# Antibody mutations at the surface of an Smr/MutS family protein

The target is an Smr/MutS family protein from a Bacteroidia bacterium, possibly a single domain of it: MGKLKLDLHDIYNNTKAIDKALEEIFEEAVEKKIKEVEIIPGKGSGQLRKKVHRFLQKPHIRPLYHRIVNDAKNHGRLFVYFKFK

The starting antibody Fv is: VH: QVQLQQSGPELVRPGASVKISCKASGYTFTGYFMNWVKQRPGQGLEWIGWIFPGTGETKYNEKFKGKATLTVDKSSSTAFMQLSSLTSEDSAVYFCATFQFLRRSYWGQGTTVTVSS VL: DIVMTQAAFSNPVTLGTSASISCRSSKSVVDSDGNTYLYWYLQRPGQSPQLLIYRVSNRASGVPDRFSGSGSGTDFALRISRVEAEDVGVYYCGQGLQLPFTFGTGTKLELK

Predicted structure:
């Protein structure tokens, strides 16, 4: 109810699938008023993490959340905190 | 399921103001931008601006700054556009629309504003 | 502003044949994310615009496969195979890369 998880490591080499998965999890978060989304881009490459950060900066995405937290012990993990209460 | 229901046609005098409503249903009103678009007879579409109902934040096409004012009422899931200092150039059909994730669009039925002298 | 240019009319078409509608943008509509933010809308007589194609070539939900989009950079086309009577209306291209969002002036599709 208050949290969702998206693990991207199985589709890391499919750009269209990544875009679709990010859009779908954010759409679900909006419709269910989810407080937190965990995104796991996977280990090994900073390119997927950069792609996730670019998505988060899009004009229709940026207003949905108030904070992003990187997991200091797992460089591939991001927590997005939505403005919905 | 998603529906945007706009207020009815307006016949107004030059110099007056008009406020058009757009009631949303079938989706999370506070999670998507509400856009407003102008269509003059025989002409194309002009984007007026948008408002994010969750925060009230607005952005306007520079052509419409000072002409259009966008607001929302979150409790009724209704967006509003006020047009001020009306002239014949403001006679048009006005649409509200939401462009969800830039891959879906839902439009109101349009509101005709006629400015007659 | 990014200016979107369309011809006002297509050549009239016979039912069951194909039509093509062109759109040109004054600047690239390709973002740094690799996506091209070019859209096609149909406005049938007396109706609101409806989305046909998003991001150049993706059909919106419920849109028949006889509609297809193509192009890159600044030059784009909408192709309608097997034109039906219900395809009559005005077709707009639009860009969603930058504010203000902008649309072409529309291309009217007519039947012979």
């Amino acid at each position: 109810m208050g949290k969702l998880k998206l693990d991207l490591h199985d589709i890391y080499n499919n750009t269209k699938a990544i875009d679709k998965a990010l859009e779908e999890i954010f759409e679900e978060a909006v419709e269910k008023k989810i407080k937190e989304v965990e995104i796991i881009p996977g280990k090994g490459s900073g390119q997927l993490r950069k792609k996730v950060h670019r998505f988060l900066q899009k004009p229709h995405i940026r207003p949905l959340y108030h904070r992003i937290v990187n997991d200091a012990k797992n460089h591939g993990r991001l927590f997005v905190y939505f403005k919905f209460k | 399921q998603v529906q945007l229901q706009q207020s009815g046609p307006e016949l107004v005098r030059p110099g007056a103001s008009v406020k058009i409503s757009c009631k949303a249903s079938g989706y999370t009103f506070t999670g998507y931008f509400m856009n407003w678009v102008k269509q003059r007879p025989g002409q194309g579409l002009e984007w007026i601006g948008w408002i994010f109902p969750g925060t009230g934040e607005t952005k306007y096409n520079e052509k419409f700054k000072g002409k259009a004012t966008l607001t929302v009422d979150k409790s009724s899931s209704t967006a509003f556009m006020q047009l001020s200092s009306l002239t014949s150039e403001d006679s048009a059909v006005y649409f509200c629309a939401t462009f969800q994730f830039l891959r879906r669009s839902y439009w109101g039925q349009g509101t005709t504003v006629t400015v007659s002298s | 502003d990014i200016v979107m240019t369309q011809a006002a009319f297509s050549n009239p078409v016979t039912l069951g044949t194909s039509a093509s509608i062109s759109c040109r943008s004054s600047k690239s509509v390709v973002d740094s994310d690799g996506n091209t933010y070019l859209y096609w809308y149909l406005q049938r007589p007396g109706q609101s615009p409806q989305l046909l194609i998003y991001r150049v070539s993706n059909r919106a939900s419920g849109v028949p496969d006889r509609f297809s989009g193509s192009g890159s950079g600044t030059d784009f086309a909408l192709r309608i195979s097997r034109v039906e009577a219900e395809d009559v209306g005005v077709y707009y291209c639009g860009q969603g890369l930058q504010l203000p969002f902008t649309f072409g002036t529309g291309t009217k599709l007519e039947l012979k």

The site includes an acidic helix bearing Asp19, Glu23, Glu27 and Glu31, along with the nonpolar Phe26 and Val30. Beside it, Lys58 leads into a largely nonpolar patch of Pro59, His60, Ile61, Pro63 and Leu64.

Antibody residues are marked VH or VL and numbered sequentially along each chain; unmarked residues are the target's. All structures and effects here come from computer prediction, with nothing measured in an experiment.

## CDR-H3 and the acidic helix

The first variant combines VH Phe101Glu and VL Ser32Ala. The phenylalanine rests against Phe26, Glu27, His60 and Ile61, while the serine grazes Arg54. Predicted affinity falls sharply, and the starting Fv remains the working design. No reliable binding geometry emerges. A carboxylate probably suits this partly nonpolar, partly acidic spot poorly, though the two mutations are not tested separately.

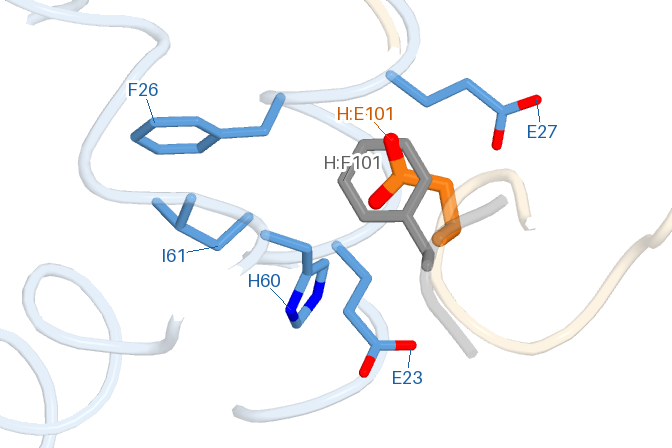
VH Phe101Glu, with the old side chain gray, the new one orange, and target Glu23, Phe26, Glu27, His60 and Ile61 blue. Throughout, dashed lines are the polar contacts of just the one model drawn; the text goes by what most predictions agree on, which may be fewer bonds.

VH Arg104Lys changes a residue that forms a salt bridge with Glu27. Predicted affinity rises, and this becomes the working design. Lysine keeps the bridge, and VH Phe101 gains contact with Glu23. The smaller charged group may let the loop settle closer to the helix.

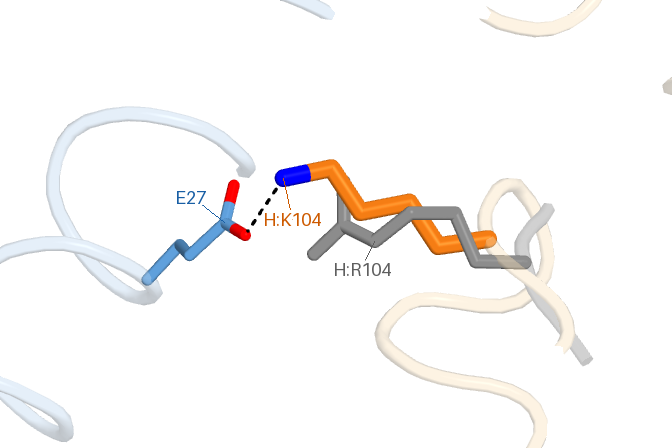
VH Arg104Lys beside target Glu27.

Next come VH Gln100Lys and VL Val29Leu, at positions with no consistent target contact. The predicted effect is positive, so both carry forward. The lysine forms salt bridges with Glu27 and Glu31, while the leucine stays out of contact. Charge pairing is the likelier explanation, but an indirect contribution from the leucine cannot be excluded.

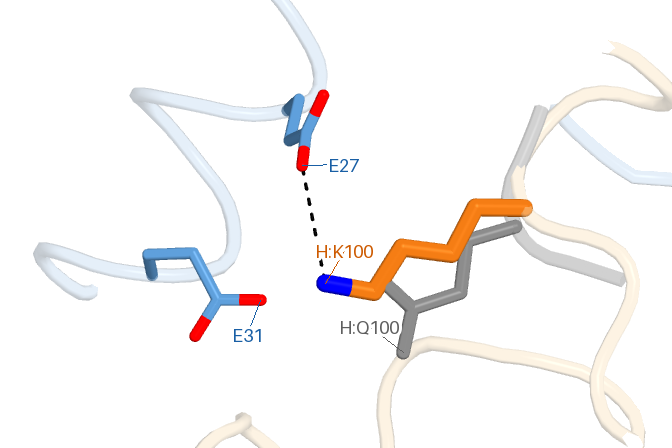
VH Gln100Lys with target Glu27 and Glu31.

## CDR-L2 and the tip of CDR-H3

VL Arg55Pro replaces the CDR-L2 arginine that pairs with Glu23. Predicted affinity decreases steeply, and the arginine stays. Proline makes no lasting contact, and the salt bridge from VL Asp31 to Lys58 also disappears. Besides removing a complementary charge, proline may disturb the neighboring loops.

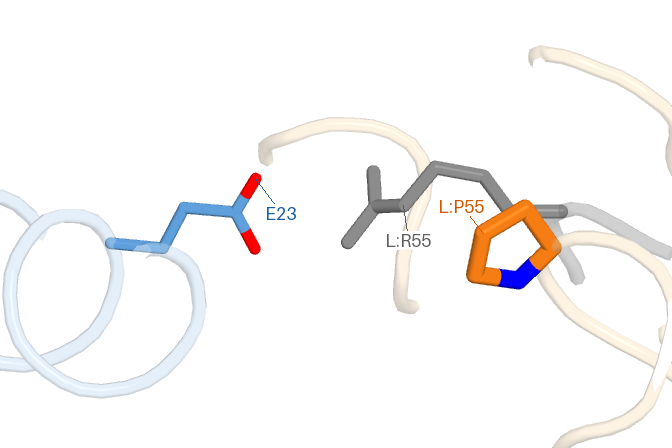
VL Arg55Pro near target Glu23.

VH Leu102Gly removes a CDR-H3 side chain that only brushes His60. Predicted affinity increases, and glycine joins the working design. It has no steady contact of its own, so the contacts do not explain the gain. Glycine may simply make the turn easier to form.

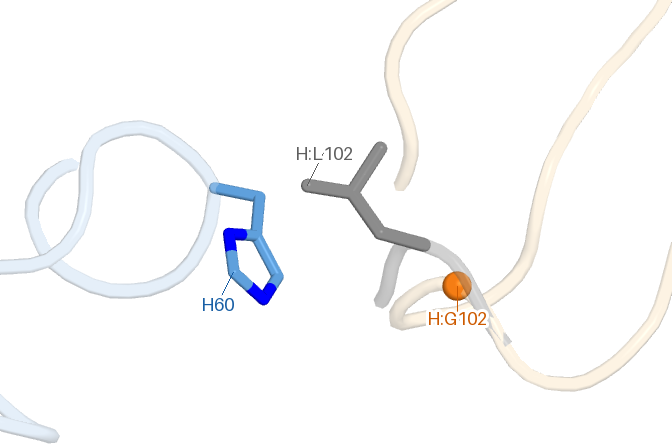
VH Leu102Gly next to target His60.

## CDR-H2 and CDR-L1

VH Pro53Leu, at a CDR-H2 position without regular target contact, is paired with VL Asn35Asp in CDR-L1, where the asparagine hydrogen-bonds to Asp19. The predicted effect is strongly negative, and neither is kept. The new aspartate sits close to Asp19, suggesting repulsion. Leucine still makes no steady contact, but losing proline could reshape its loop. Nearby, VH Phe33 gains contact with Pro63, and VH Thr28 shifts a hydrogen bond from the backbone of Val30 to that of Glu31.

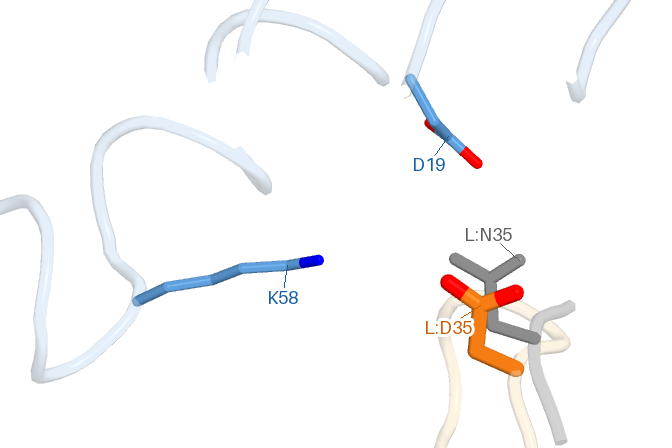
VL Asn35Asp with target Asp19 and Lys58.

VH Phe52Arg swaps out a CDR-H2 ring that lies against Pro63. Predicted affinity falls a long way, so the ring stays. Arginine still reaches Pro63, but packing is lost between VH Tyr32 and Glu31 and between VH Phe33 and Pro59. A flexible, charged chain may support this nonpolar region less well.

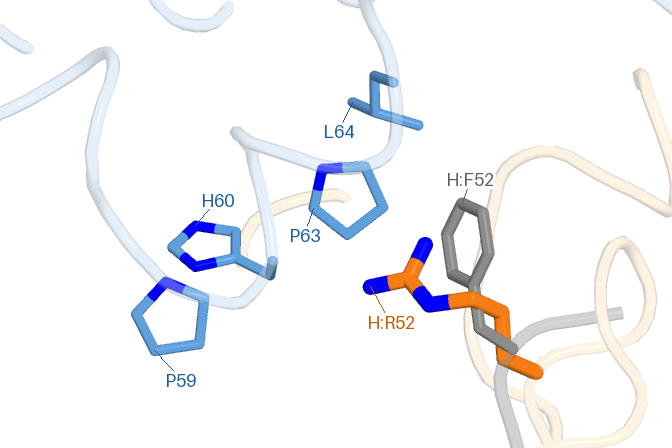
VH Phe52Arg with target Pro59, His60, Pro63 and Leu64.

## The center of the site and the Asp19 edge

VH Phe101Pro alters a residue now nestled among Glu23, Phe26, Glu27, His60, Ile61 and Leu64. The predicted effect is large and negative, and the variant is dropped. Proline retains only His60, and the salt bridges from VH Arg103 to Glu23 and VH Lys104 to Glu27 break. The ring apparently both fills the space and positions its charged neighbors.

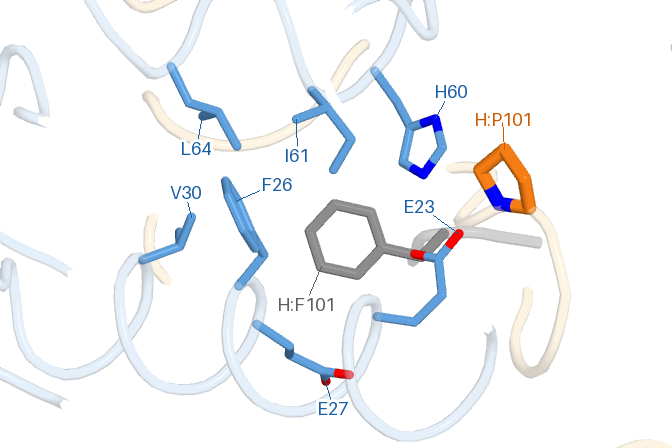
VH Phe101Pro among target Glu23, Phe26, Glu27, Val30, His60, Ile61 and Leu64.

VL Asn35Arg revisits the asparagine that hydrogen-bonds to Asp19. Predicted affinity decreases, leaving the working design unchanged. Arginine does form a salt bridge with Asp19, so contacts alone do not account for the loss. Taken with the aspartate variant, this suggests that a compact, neutral amide fits best, perhaps because a long charged chain is costly to immobilize and strip of water.

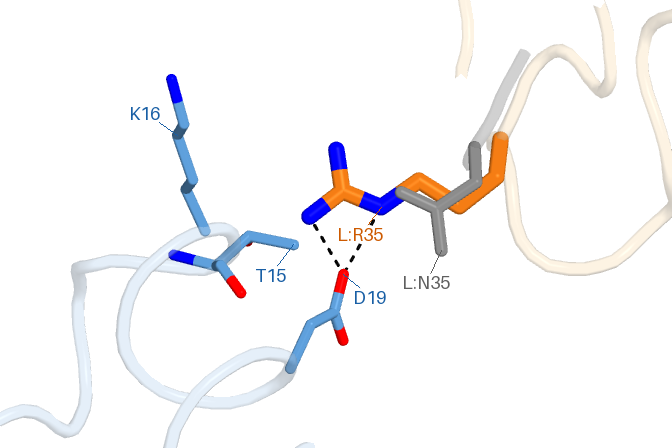
VL Asn35Arg near target Thr15, Lys16 and Asp19.

## Along CDR-H3 and into CDR-H1

VH Lys100Tyr and VH Phe101Trp together change the lysine bridging Glu27 and Glu31 and the ring between the helix and His60. Predicted affinity falls heavily, and both are discarded. Tyrosine leans on Glu27 without either salt bridge, while tryptophan keeps Phe26, Glu27, His60 and Ile61 but loses Glu23 and Leu64. Lost charge, excess bulk or both could be responsible.

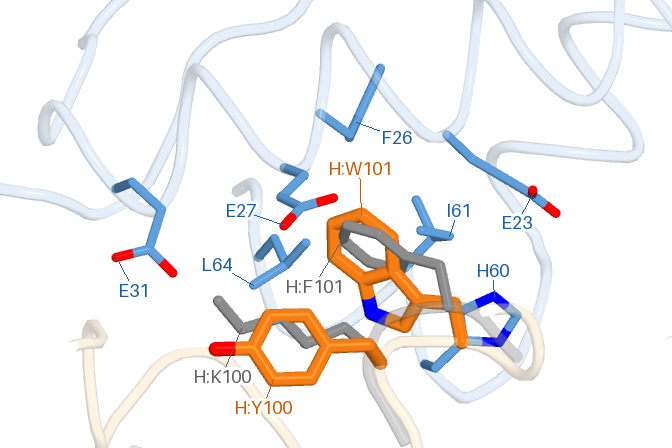
VH Lys100Tyr and VH Phe101Trp with target Glu23, Phe26, Glu27, Glu31, His60, Ile61 and Leu64.

VH Ser105Ala changes a CDR-H3 residue with no persistent target contact. The predicted effect is about neutral, and serine is retained. Alanine also stays clear of the target, so the hydroxyl seems to matter little.

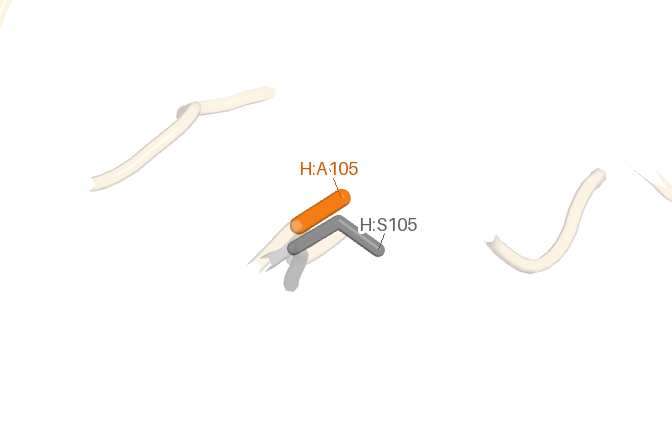
VH Ser105Ala, with no target residue near enough to draw.

In CDR-H1, VH Tyr27Thr accompanies VH Tyr32Ile. The first tyrosine just skims Glu31; the second lies against Val30 and Glu31 and hydrogen-bonds to the latter. Predicted affinity decreases greatly, so both tyrosines stay. Threonine gains a hydrogen bond to Glu31, but isoleucine loses touch with the target. VH Thr28 also loses a hydrogen bond to Glu31, VH Phe33 its contact with Pro59, and VH Lys100 its bridge to Glu27, suggesting a wider shift of the loops.

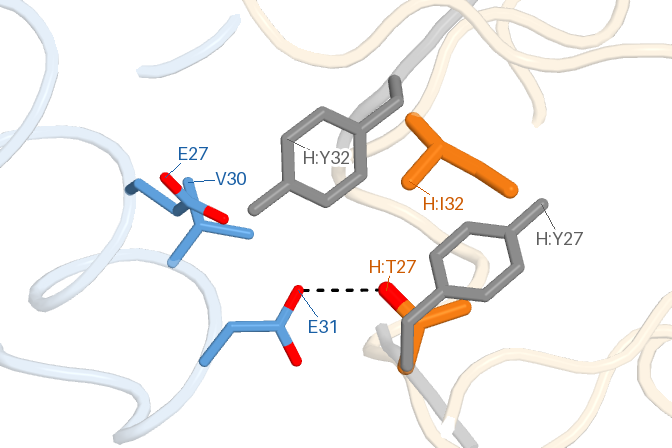
VH Tyr27Thr and VH Tyr32Ile beside target Glu27, Val30 and Glu31.

## Rings around the Pro59 to Leu64 patch

VH Phe101Gly removes the ring spanning Glu23, Phe26 and Glu27 on one side and His60, Ile61 and Leu64 on the other. A strongly negative predicted effect rules it out. Glycine only grazes Glu23 and His60, and both VH Arg103 and VL Arg55 lose their bridges to Glu23. New contacts from VH Lys100 to Glu27 and VL Ser32 to Arg54 do not compensate, again suggesting that the ring anchors its surroundings.

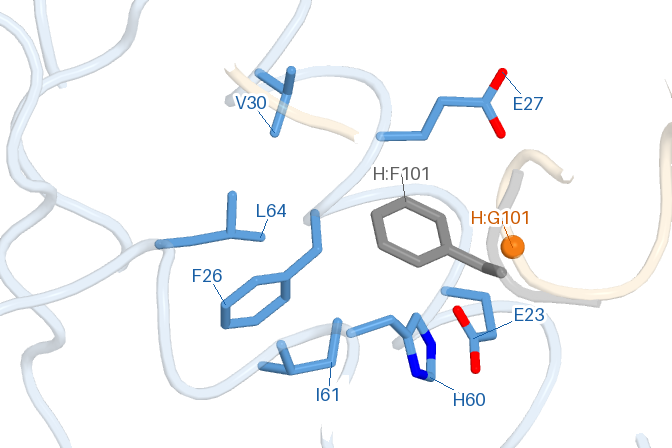
VH Phe101Gly among target Glu23, Phe26, Glu27, Val30, His60, Ile61 and Leu64.

VH Phe52Ile puts a branched aliphatic chain in place of the ring on Pro63. Predicted affinity falls sharply, and phenylalanine remains. Isoleucine also touches Pro63, so the contacts offer no explanation. Since arginine fares badly too, the flat aromatic shape may matter more than hydrophobicity alone.

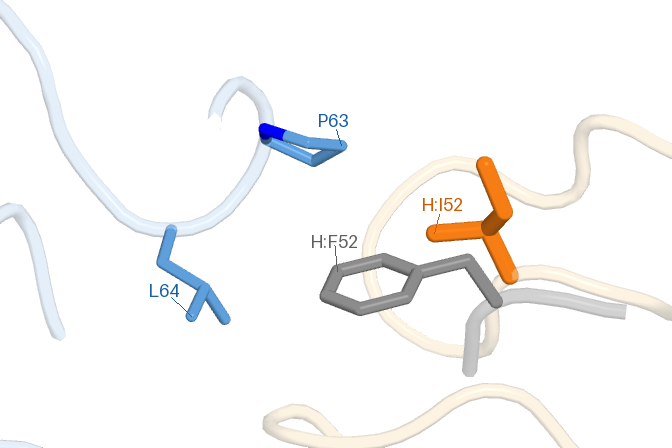
VH Phe52Ile beside target Pro63 and Leu64.

VH Phe33Trp comes with VH Arg103Ser. The CDR-H1 phenylalanine touches Pro59 and His60, while the CDR-H3 arginine pairs with Glu23 and lies against the like-charged Lys20. Predicted affinity rises, and both enter the working design. Tryptophan keeps the old contacts, reaches Pro63 and hydrogen-bonds to the Pro59 backbone. Serine hydrogen-bonds to Glu23 without placing a charge beside Lys20. Either the indole's added contacts or the relief of repulsion could explain the gain.

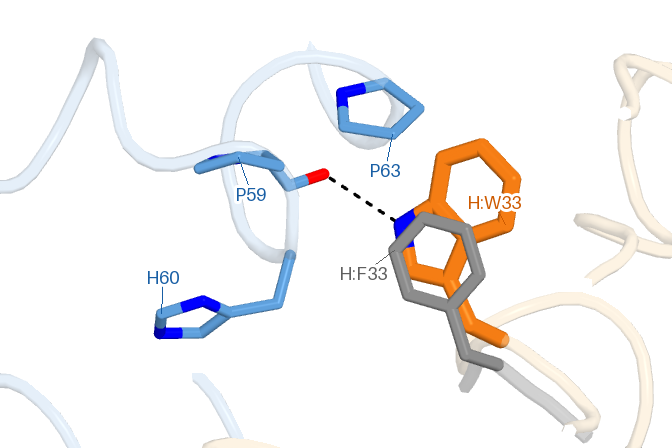
VH Phe33Trp with target Pro59, His60 and Pro63.

## Tyrosines facing Glu31 and Lys58

VH Tyr32Asp and VL Tyr37Asp replace, respectively, the ring on Val30 and Glu31 and a CDR-L1 hydrogen-bond partner of Lys58. Predicted affinity decreases steeply, and neither is adopted. VH Asp32 scarcely reaches His60, and VL Asp37 has no stable contact. VH Lys100 loses its bridge to Glu27, VH Phe101 its contact with Leu64, and VH Ser103 its bond to Glu23, although VH Trp50 gains His60 and VL Asp33 pairs with Arg54. Aspartate is probably too short to stand in for these tyrosines, and the acidic helix may repel it.

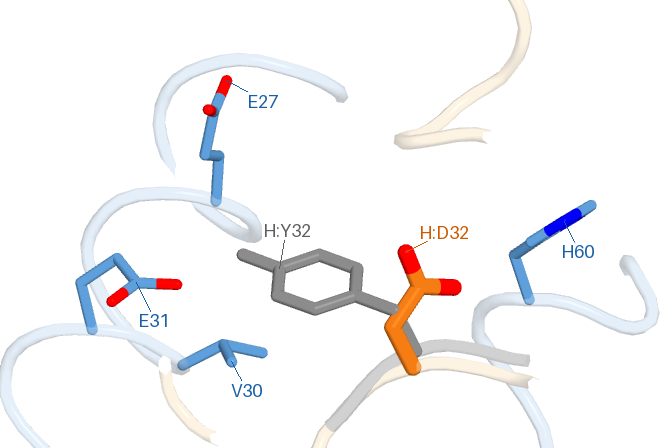
VH Tyr32Asp with target Glu27, Val30, Glu31 and His60.

## The whole interface

The best design carries VH Phe33Trp, VH Gln100Lys, VH Leu102Gly, VH Arg103Ser, VH Arg104Lys and VL Val29Leu. Its interface is confidently modelled, and its predicted affinity is far above that of the starting Fv.

Its sequence is: VH: QVQLQQSGPELVRPGASVKISCKASGYTFTGYWMNWVKQRPGQGLEWIGWIFPGTGETKYNEKFKGKATLTVDKSSSTAFMQLSSLTSEDSAVYFCATFKFGSKSYWGQGTTVTVSS VL: DIVMTQAAFSNPVTLGTSASISCRSSKSLVDSDGNTYLYWYLQRPGQSPQLLIYRVSNRASGVPDRFSGSGSGTDFALRISRVEAEDVGVYYCGQGLQLPFTFGTGTKLELK

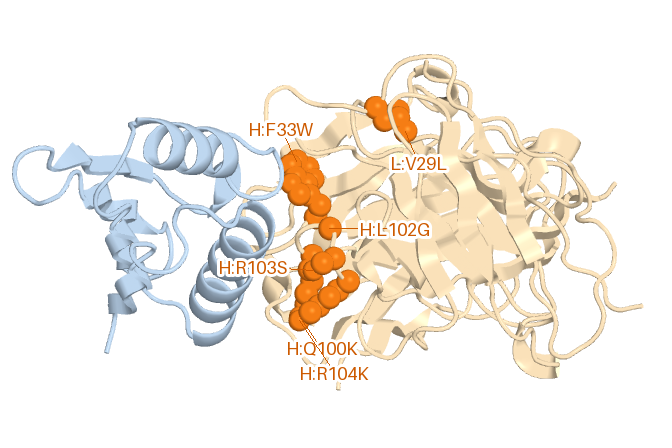
The final complex, with the target pale blue, the antibody pale orange and the mutated side chains as orange spheres.

The predictions favor phenylalanine at VH 101, between the acidic helix and the His60 loop, with lysines at VH 100 and VH 104 meeting the helix's glutamates. Small residues suit VH 102 and VH 103. Around this center they favor aromatics: VH Tyr32 on Val30 and Glu31, and VH Trp33 and VH Phe52 on the proline-bearing patch. On the light chain, they favor VL Arg55 opposite Glu23, neutral VL Asn35 at Asp19, and VL Tyr37 at Lys58. The preferences at VH 32, VH 33, VH 100, VH 103 and VL 37 rest on paired mutations and are less certain.

The same predictions argue against adding carboxylates near the acidic helix, trading contact rings for nonaromatic side chains, putting proline at VH 101 or VL 55, and assuming that every new salt bridge is a gain.